# Editing a nanobody against a DUF3303 domain-containing protein

The target was a DUF3303 domain-containing protein from Cytophagales, or possibly one domain of it.

Target sequence: MDLHTFKQLHQTEQGIRLAQAGHHLADRAEHGCRLQLFAFGDFYAEVWRLVGEERVLFINPFQNPAQLQPWLEAVQLPGEWA

Starting nanobody, numbered sequentially along the chain: DVQLVESGGGLVQAGGSLRLSCAASGFIFINTILYWGRQAPGKGREWVSGILLLDGYTAYAKSVKGRFTISRDNAKNTLYLQMNNLKPEDTALYYCARTDLSNLDNSYWGQGTQVTVSS

Computed backbone of the complex, before any changes:
């Protein structure tokens, strides 16, 4: 399934397809949300949820690797090293 | 238990090269993003590079782009940082890190490996 076809699915179906056939790559937090990153076919999908909630707020499918930049920088660095 | 163990640091003259390693265990290696970070004496912590382990997509801090290369060997659960054309300002404790999946506002990191670049 390509990005164009995936974008035409209802959000509930998008979530089901990612859960069944998506490859989970990473998790991160952003401002009270929990995000999951999936690989799916030749594109990626971000799944957004409020922390503590199972309901999906939205799904952001994308192919442009520039949208991976926040993921590649999303490290919480340790405090001070004495 | 997540464990990250850095090695390969040392003393090197400006213009030289080092290769850092990070041995990882306690998680499914390919299903994550790993990072290199550093902290110079008296300075804040700095993100250096990240890699998406499945696809190999990478990003670099501007200060190291073109000189440092992040890579991995998925069969050995090992992350690498090849550092070329080292400068005195690269002197720091270098560590690898991974997001804590039980608390996404936190990260696991190793003890670090010291890199000292003399002019």
């Amino acid at each position: 399934m390509d990005l164009h076809t995936f974008k035409q699915l209802h959000q509930t179906e998008q979530g089901i397809r990612l859960a069944q056939a998506g490859h989970h790559l990473a998790d991160r937090a952003e401002h009270g949300c929990r995000l999951q990153l999936f690989a799916f076919g030749d594109f990626y999908a971000e799944v957004w949820r409020l922390v503590g909630e199972e309901r999906v707020l939205f799904i952001n499918p994308f192919q442009n690797p520039a949208q991976l930049q926040p993921w590649l920088e999303a490290v919480q660095l340790p405090g001070e090293w004495a | 238990d997540v464990q990250l163990v850095e090695s390969g640091g040392g003393l090197v003259q400006a213009g030289g090269s080092l290769r850092l390693s990070c041995a990882a265990s306690g998680f499914i290696f390919i299903n994550t993003i790993l990072y290199w970070g550093r902290q110079a004496p008296g300075k804040g912590r700095e993100w250096v590079s990240g890699i998406l382990l499945l696809d190999g997509y990478t990003a670099y801090a501007k200060s190291v782009k073109g000189r440092f290369t992040i890579s991995r060997d998925n069969a050995k659960n090992t992350l690498y940082l090849q550092m070329n054309n080292l400068k005195p300002e690269d002197t720091a404790l270098y560590y690898c890190a991974r997001t804590d999946l039980s608390n996404l506002d936190n990260s696991y990191w190793g003890q670090g490996t010291q890199v000292t670049v003399s002019s």

All structures and outcomes here were computed, and none was measured.

## 1. G50E

The binder's Gly50, in CDR2, only grazed the target's Leu72. Glutamate here made a far poorer predicted binder, and the starting design remained the parent sequence. The candidate could not be placed reliably on the target, perhaps because a long, charged side chain had no room beside the nonpolar leucine.

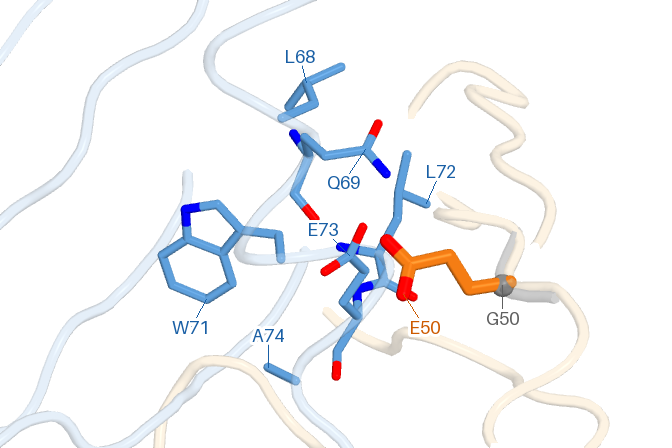
G50E overlaid on the parent's pose near target Leu68, Trp71 and Leu72, with the old side chain gray, the new one orange and target residues blue. In every panel, a dashed line is a polar contact in that particular model; only those that persist from model to model count as bonds in the text.

## 2. S107Y

Ser107, in CDR3, hydrogen-bonded to the backbone of target Gln76. Tyrosine was expected to make little difference and was not kept. It gave up that bond and lay against target Leu77 and Pro78, so the added packing may have offset the loss.

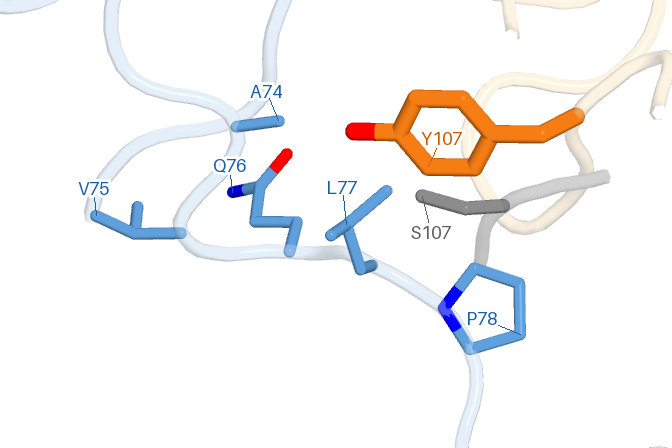
S107Y beside the target stretch from Ala74 to Pro78.

## 3. Y35L

Tyr35, in CDR1, hydrogen-bonded to the backbone of target Trp71 and rested against Leu72, Glu73, Ala74 and Val75. Leucine was predicted to destabilize the complex greatly, and the edit was dropped. No dependable binding mode emerged. Leucine lacks the hydroxyl and is shorter, so it probably replaced neither the bond nor the ring's broad contact.

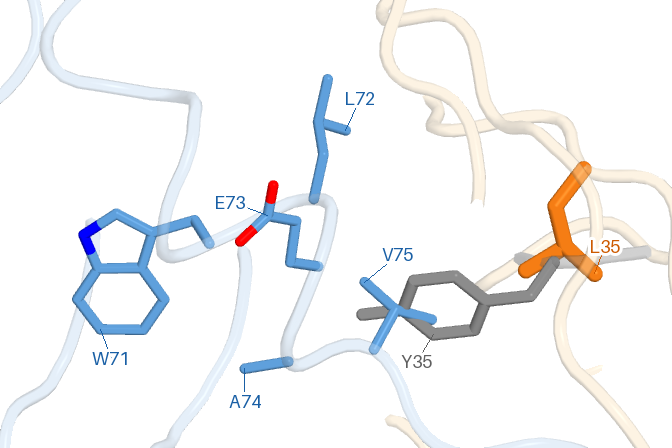
Y35L with target residues Trp71 through Val75.

## 4. G50K/S107T

These edits replaced Gly50, lightly touching target Leu72, and Ser107, bonded to the backbone of target Gln76. The pair was expected to hurt badly and was discarded. The modelled complex was too uncertain to interpret. Lysine was the likelier cause, given the result with glutamate at the same position, but threonine was never tested alone.

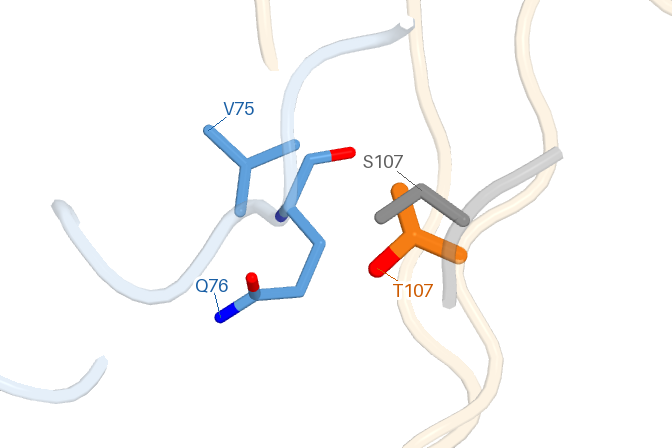
S107T overlaid on the parent's pose beside target Val75 and Gln76.

## 5. G56D/Y57F

In CDR2, Gly56 had no consistent target contact, while Tyr57 lay against target Pro65 and Leu68. This candidate was a much poorer predicted binder, so the parent sequence stood. Its position on the target was unresolved. The loop may have needed glycine's backbone freedom or the tyrosine hydroxyl, and the paired edits could not distinguish the two.

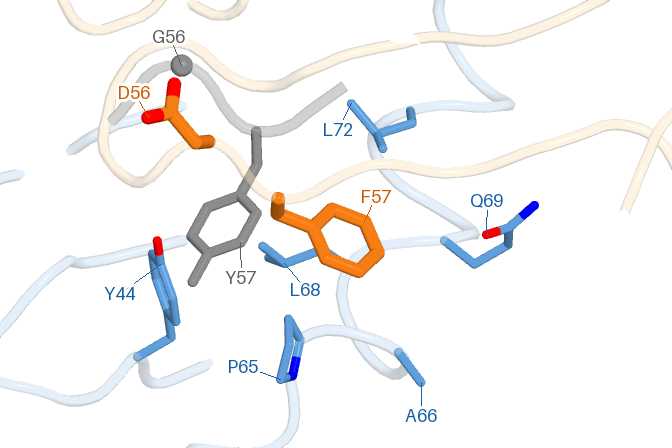
G56D/Y57F near target Tyr44, Pro65, Leu68 and Leu72.

## 6. T32I

Thr32, in CDR1, made only glancing contact with target Leu25. Isoleucine was predicted to be strongly destabilizing and was not adopted. It yielded no trustworthy pose, which so small a contact did not explain. The threonine hydroxyl may have helped shape the binder's own loop.

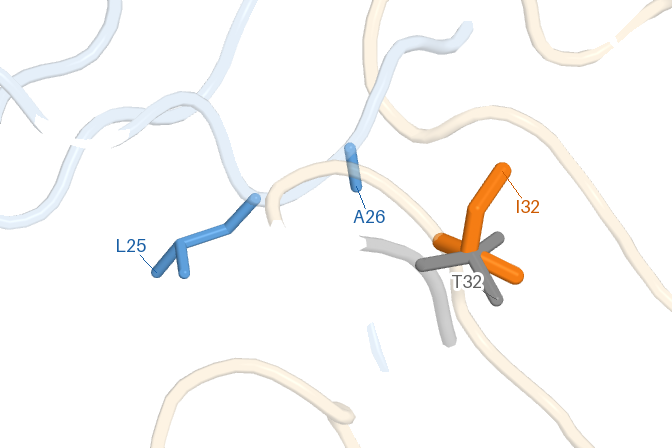
T32I overlaid on the parent's pose next to target Leu25 and Ala26.

## 7. N31F

Asn31, in CDR1, brushed the target strand at His23, His24 and Leu25. Phenylalanine gave a better predicted binder, which became the parent sequence. The ring settled against His23 and Leu25, probably covering that surface better than a small polar amide could. The gain came even though framework Tyr95 lost contact with target Pro78 and Trp81.

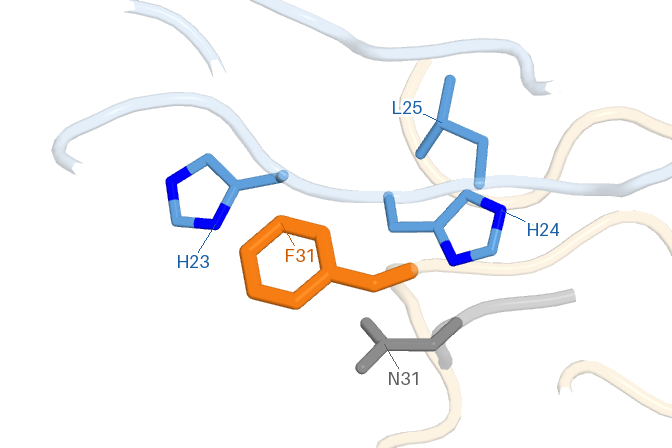
N31F beside target His23, His24 and Leu25.

## 8. F29S/F31N

Phe29, in CDR1, had no lasting contact with the target, whereas Phe31 covered target His23 and Leu25. Replacing both was expected to hurt severely, and both rings were retained. The candidate had no reliable placement. It differed from the starting design only by F29S, which suggested that Phe29 mattered indirectly, perhaps by anchoring CDR1 to the nanobody's core.

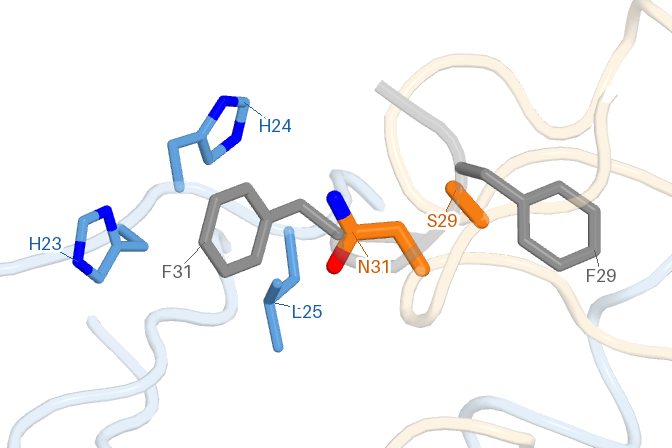
F29S/F31N with target His23, His24 and Leu25.

## 9. L52D/Y57G

Leu52, in CDR2, sat among target Leu25, Tyr44 and Leu68, and the binder's Tyr57 met target Pro65 and Leu68. The result was a far poorer predicted binder, which was set aside. Its contacts could not be assigned with confidence. A charge in a nonpolar patch and the removal of an aromatic ring were both plausible causes.

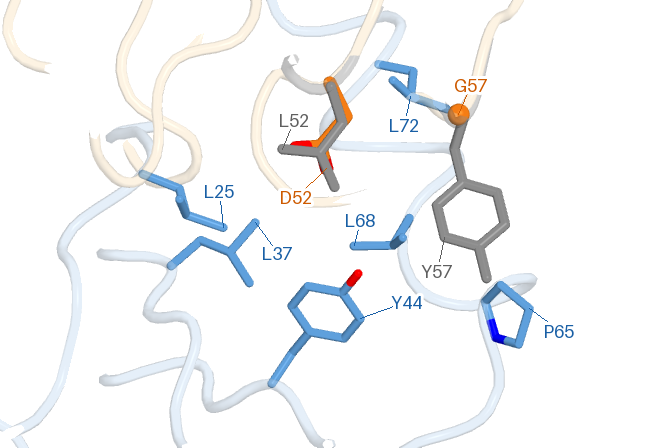
L52D/Y57G overlaid on the parent's pose near target Leu25, Tyr44, Pro65 and Leu68.

## 10. L52F

This edit changed only Leu52, the binder's contact with target Leu25, Tyr44 and Leu68. A large destabilization was predicted, and leucine stayed. No convincing complex was modelled. Since phenylalanine is also hydrophobic, its greater bulk or flat shape was the likely problem.

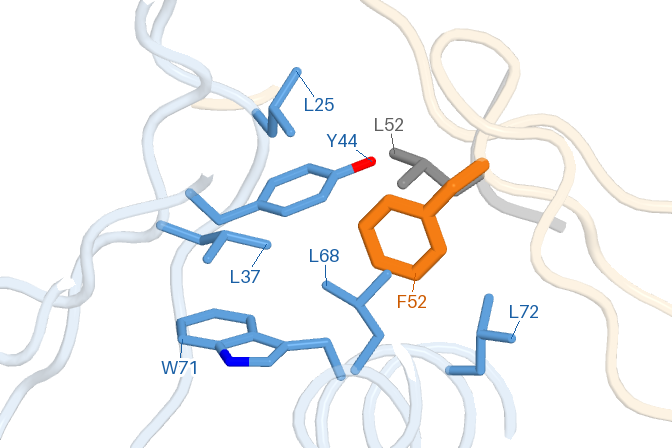
L52F among target Leu25, Leu37, Tyr44, Leu68, Trp71 and Leu72.

## 11. Y35I/D100R

The binder's Tyr35 bonded to the backbone of target Trp71 and touched Leu72, Ala74 and Val75, while Asp100 in CDR3 skimmed target Asp27. Together the edits were expected to hurt greatly, and neither was kept. Ile35 reached only Val75, and Arg100 made marginal contact with target Ala26 and Asp27. Nearby contacts shifted too, with framework Trp47 losing Val75. Removing tyrosine probably did much of the damage, as in Y35L, though arginine may have contributed.

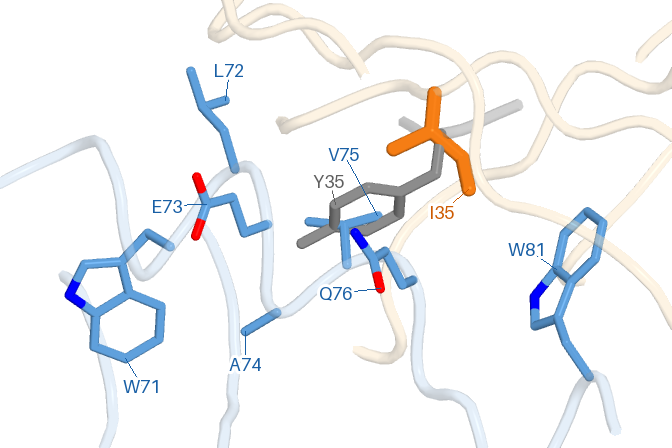
Y35I with target Trp71 through Gln76 and Trp81.

## 12. Y35R/I51L

Tyr35, the binder's link to the backbone of target Trp71, was replaced along with Ile51, a CDR2 residue just within reach of target Leu72. Predicted binding was much poorer, leaving the parent sequence unchanged. The pose was uncertain. Arginine can donate hydrogen bonds, but its flexible, charged side chain may have been a poor substitute for the ring. The effect of I51L was not isolated.

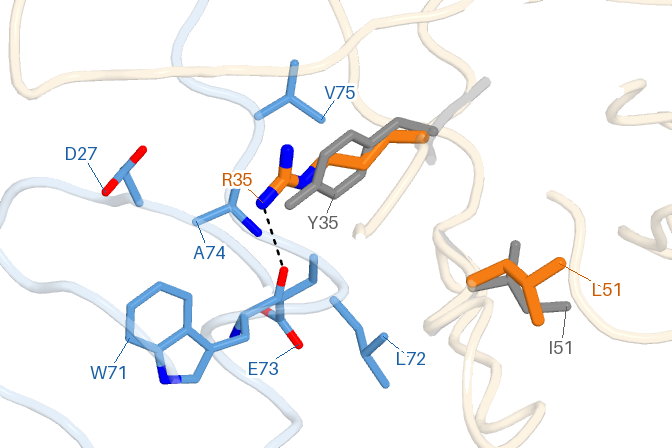
Y35R/I51L near target Asp27 and Trp71 through Val75.

## 13. I30S/T99S

Ile30, in CDR1, made no regular target contact, and Thr99, in CDR3, grazed target Asp27 and Ala74. The two serines were predicted to be about neutral and were not carried forward. Ser30 stayed off the target, while Ser99 lightly touched Asp27, Ala74, Val75 and Gln76. Neither original side chain appeared essential.

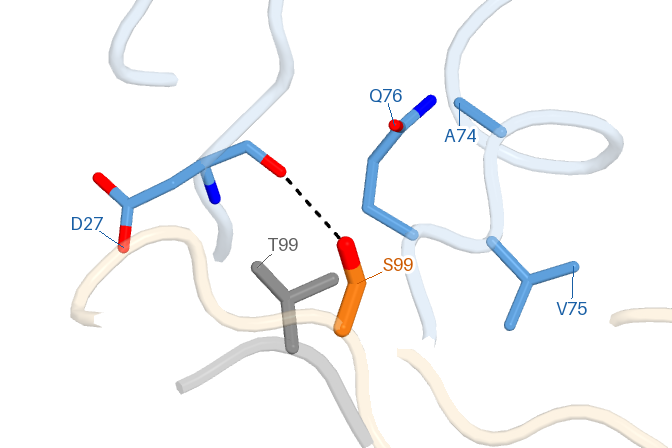
T99S near target Asp27, Ala74, Val75 and Gln76.

## 14. N103D

Asn103, in CDR3, had no persistent partner on the target. Aspartate gave a comparable predicted binder, and the parent sequence was retained. Asp103 also lacked a steady contact, so its charge probably faced solvent.

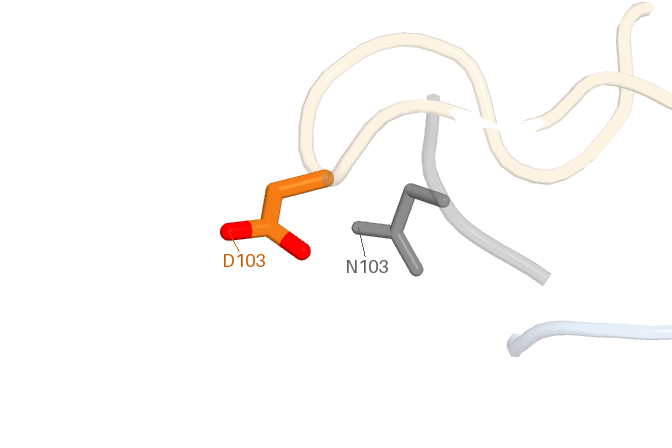
N103D with the parent overlaid on the candidate's pose and no target residue close enough to draw.

## 15. L52I/L101K

The binder's Leu52 contacted target Leu25, Tyr44 and Leu68, and Leu101 in CDR3 leaned on target Asp27. The pair was predicted to stabilize the complex, and both edits joined N31F in the parent sequence.

Ile52 now lay against Leu68 and Leu72 on the target helix. Lys101 hydrogen-bonded to the backbone of target His24 and contacted both His24 and Asp27, while the binder's Leu104 gained contact with target Ala29. Lysine's reach and positive charge plausibly suited this polar strand, and isoleucine changed shape without adding bulk or charge. Neither edit was tested alone, so the gain could not be assigned to one.

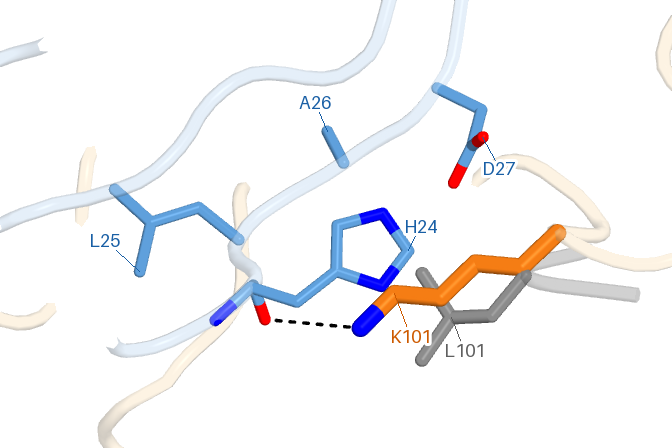
L101K beside the target strand from His24 to Asp27.

## 16. G50F

Gly50 of the binder still made only faint contact with target Leu72. Phenylalanine was expected to hurt substantially and was rejected. The candidate found no well-defined position on the target. A neutral ring had now fared like the charged replacements, which pointed to limited space or a backbone that needed glycine.

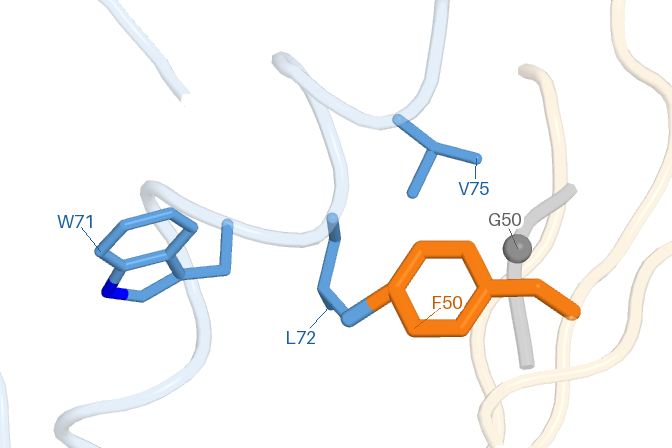
G50F near target Trp71, Leu72 and Val75.

## 17. I33L/T99M

Ile33, in CDR1, bridged target Ala26 and Trp71, while the binder's Thr99 lightly touched target Ala26, Asp27, Ala74 and Val75. This candidate was a poorer predicted binder and was not kept. Leu33 met Leu25, Trp71 and Leu72 but left Ala26, and Met99 lay against Val75 and Gln76. The binder's Tyr35 lost contact with target Glu73. The new packing may have disturbed the existing fit, though the contacts gave no clear explanation.

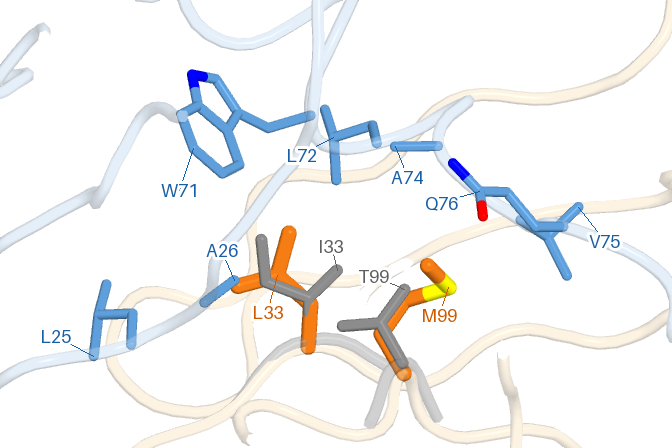
I33L/T99M among target Leu25, Ala26, Trp71, Leu72, Val75 and Gln76.

## 18. F31D/K101L

The binder's Phe31 rested on target His23 and Leu25, and its Lys101 bonded to the backbone of target His24 and touched Asp27. The edits were predicted to destabilize the complex, so the parent sequence stood. Asp31 hydrogen-bonded to His23 but no longer covered Leu25. Leu101 kept Asp27 and formed a bond through its own backbone to target Arg34, but lost His24. The new bonds apparently did not repay these losses, although each edit's share was unknown.

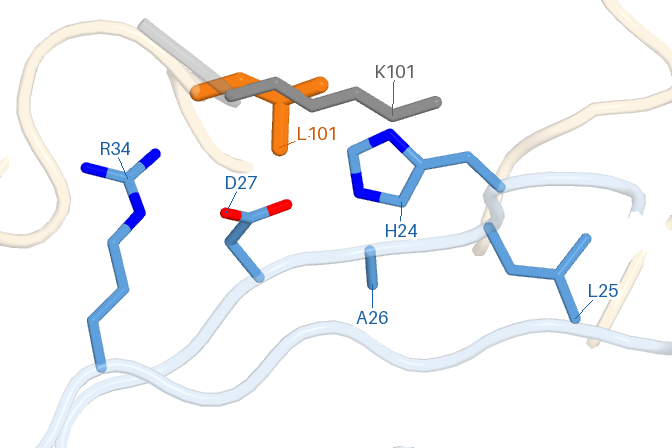
K101L with target His24 through Asp27 and Arg34.

## 19. D105L

Asp105, in CDR3, only skirted target Gln76. Leucine left predicted binding essentially unchanged and was not adopted. Its contact with Gln76 was equally faint, suggesting that this position lay too far out for its chemistry to matter much.

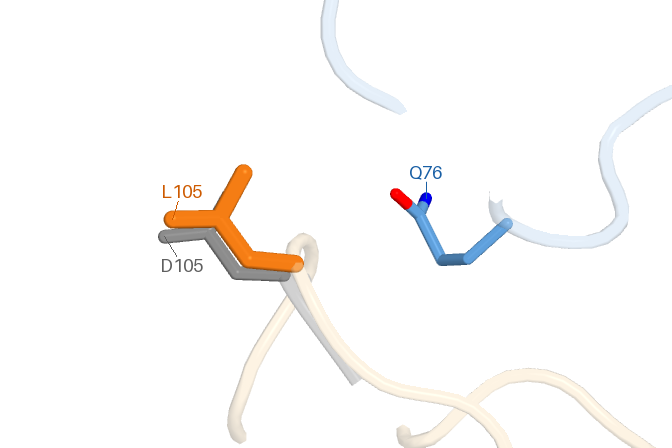
D105L next to target Gln76.

## The final design

The best design was candidate 15, carrying N31F/L52I/L101K. It was a far better predicted binder than the starting nanobody, and its interface was modelled with moderate confidence.

Final sequence: DVQLVESGGGLVQAGGSLRLSCAASGFIFIFTILYWGRQAPGKGREWVSGIILLDGYTAYAKSVKGRFTISRDNAKNTLYLQMNNLKPEDTALYYCARTDKSNLDNSYWGQGTQVTVSS

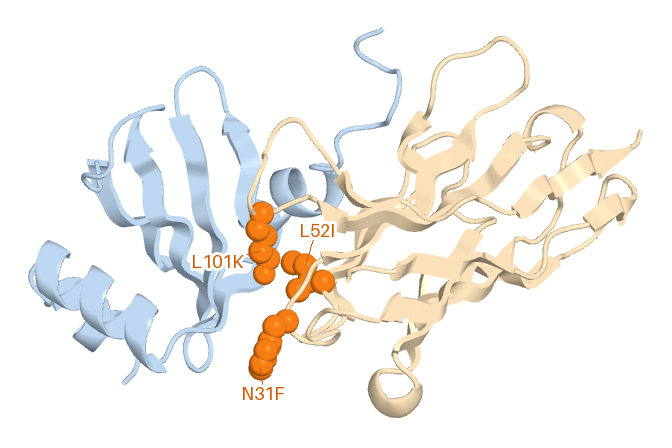
The whole final complex, with the target pale blue, the binder pale orange and the side chains changed by N31F/L52I/L101K as orange spheres.

## What this target wants from a binder

Around the target's Pro65 to Val75, the predictions favored aromatic and aliphatic packing combined with hydrogen bonds to the backbone. The binder's Tyr35 and framework Trp47 bonded to target Trp71 and Leu72 respectively, and every candidate lacking Tyr35 fared far worse. Ile52, Tyr57 and Ala59 completed the binder's cover of this helix, while its Asp55 bonded to target Tyr44. Position 52 suited a medium-sized aliphatic side chain such as leucine or isoleucine.

Along the target strand from His23 to Ala29, the predictions favored an aromatic ring at binder position 31 and, together with Ile52, a long hydrogen-bond donor, lysine, at 101. The binder's Ile33 and Leu104 added packing there. The target loop from Gln76 to Pro78 was held by Ser107, which tolerated tyrosine, and by framework Arg45 and Trp109, which were never varied.

The predictions disfavored large side chains at binder position 50, extra bulk at 52, and the edits T32I, G56D/Y57F, L52D/Y57G and I33L/T99M. They also favored keeping Phe29. Little target contact was therefore no guarantee that a residue could be changed: the edits tried at Ile30, Asn103 and Asp105 were tolerated, whereas Phe29, Thr32 and Gly50 probably maintained the shape that the interface needed.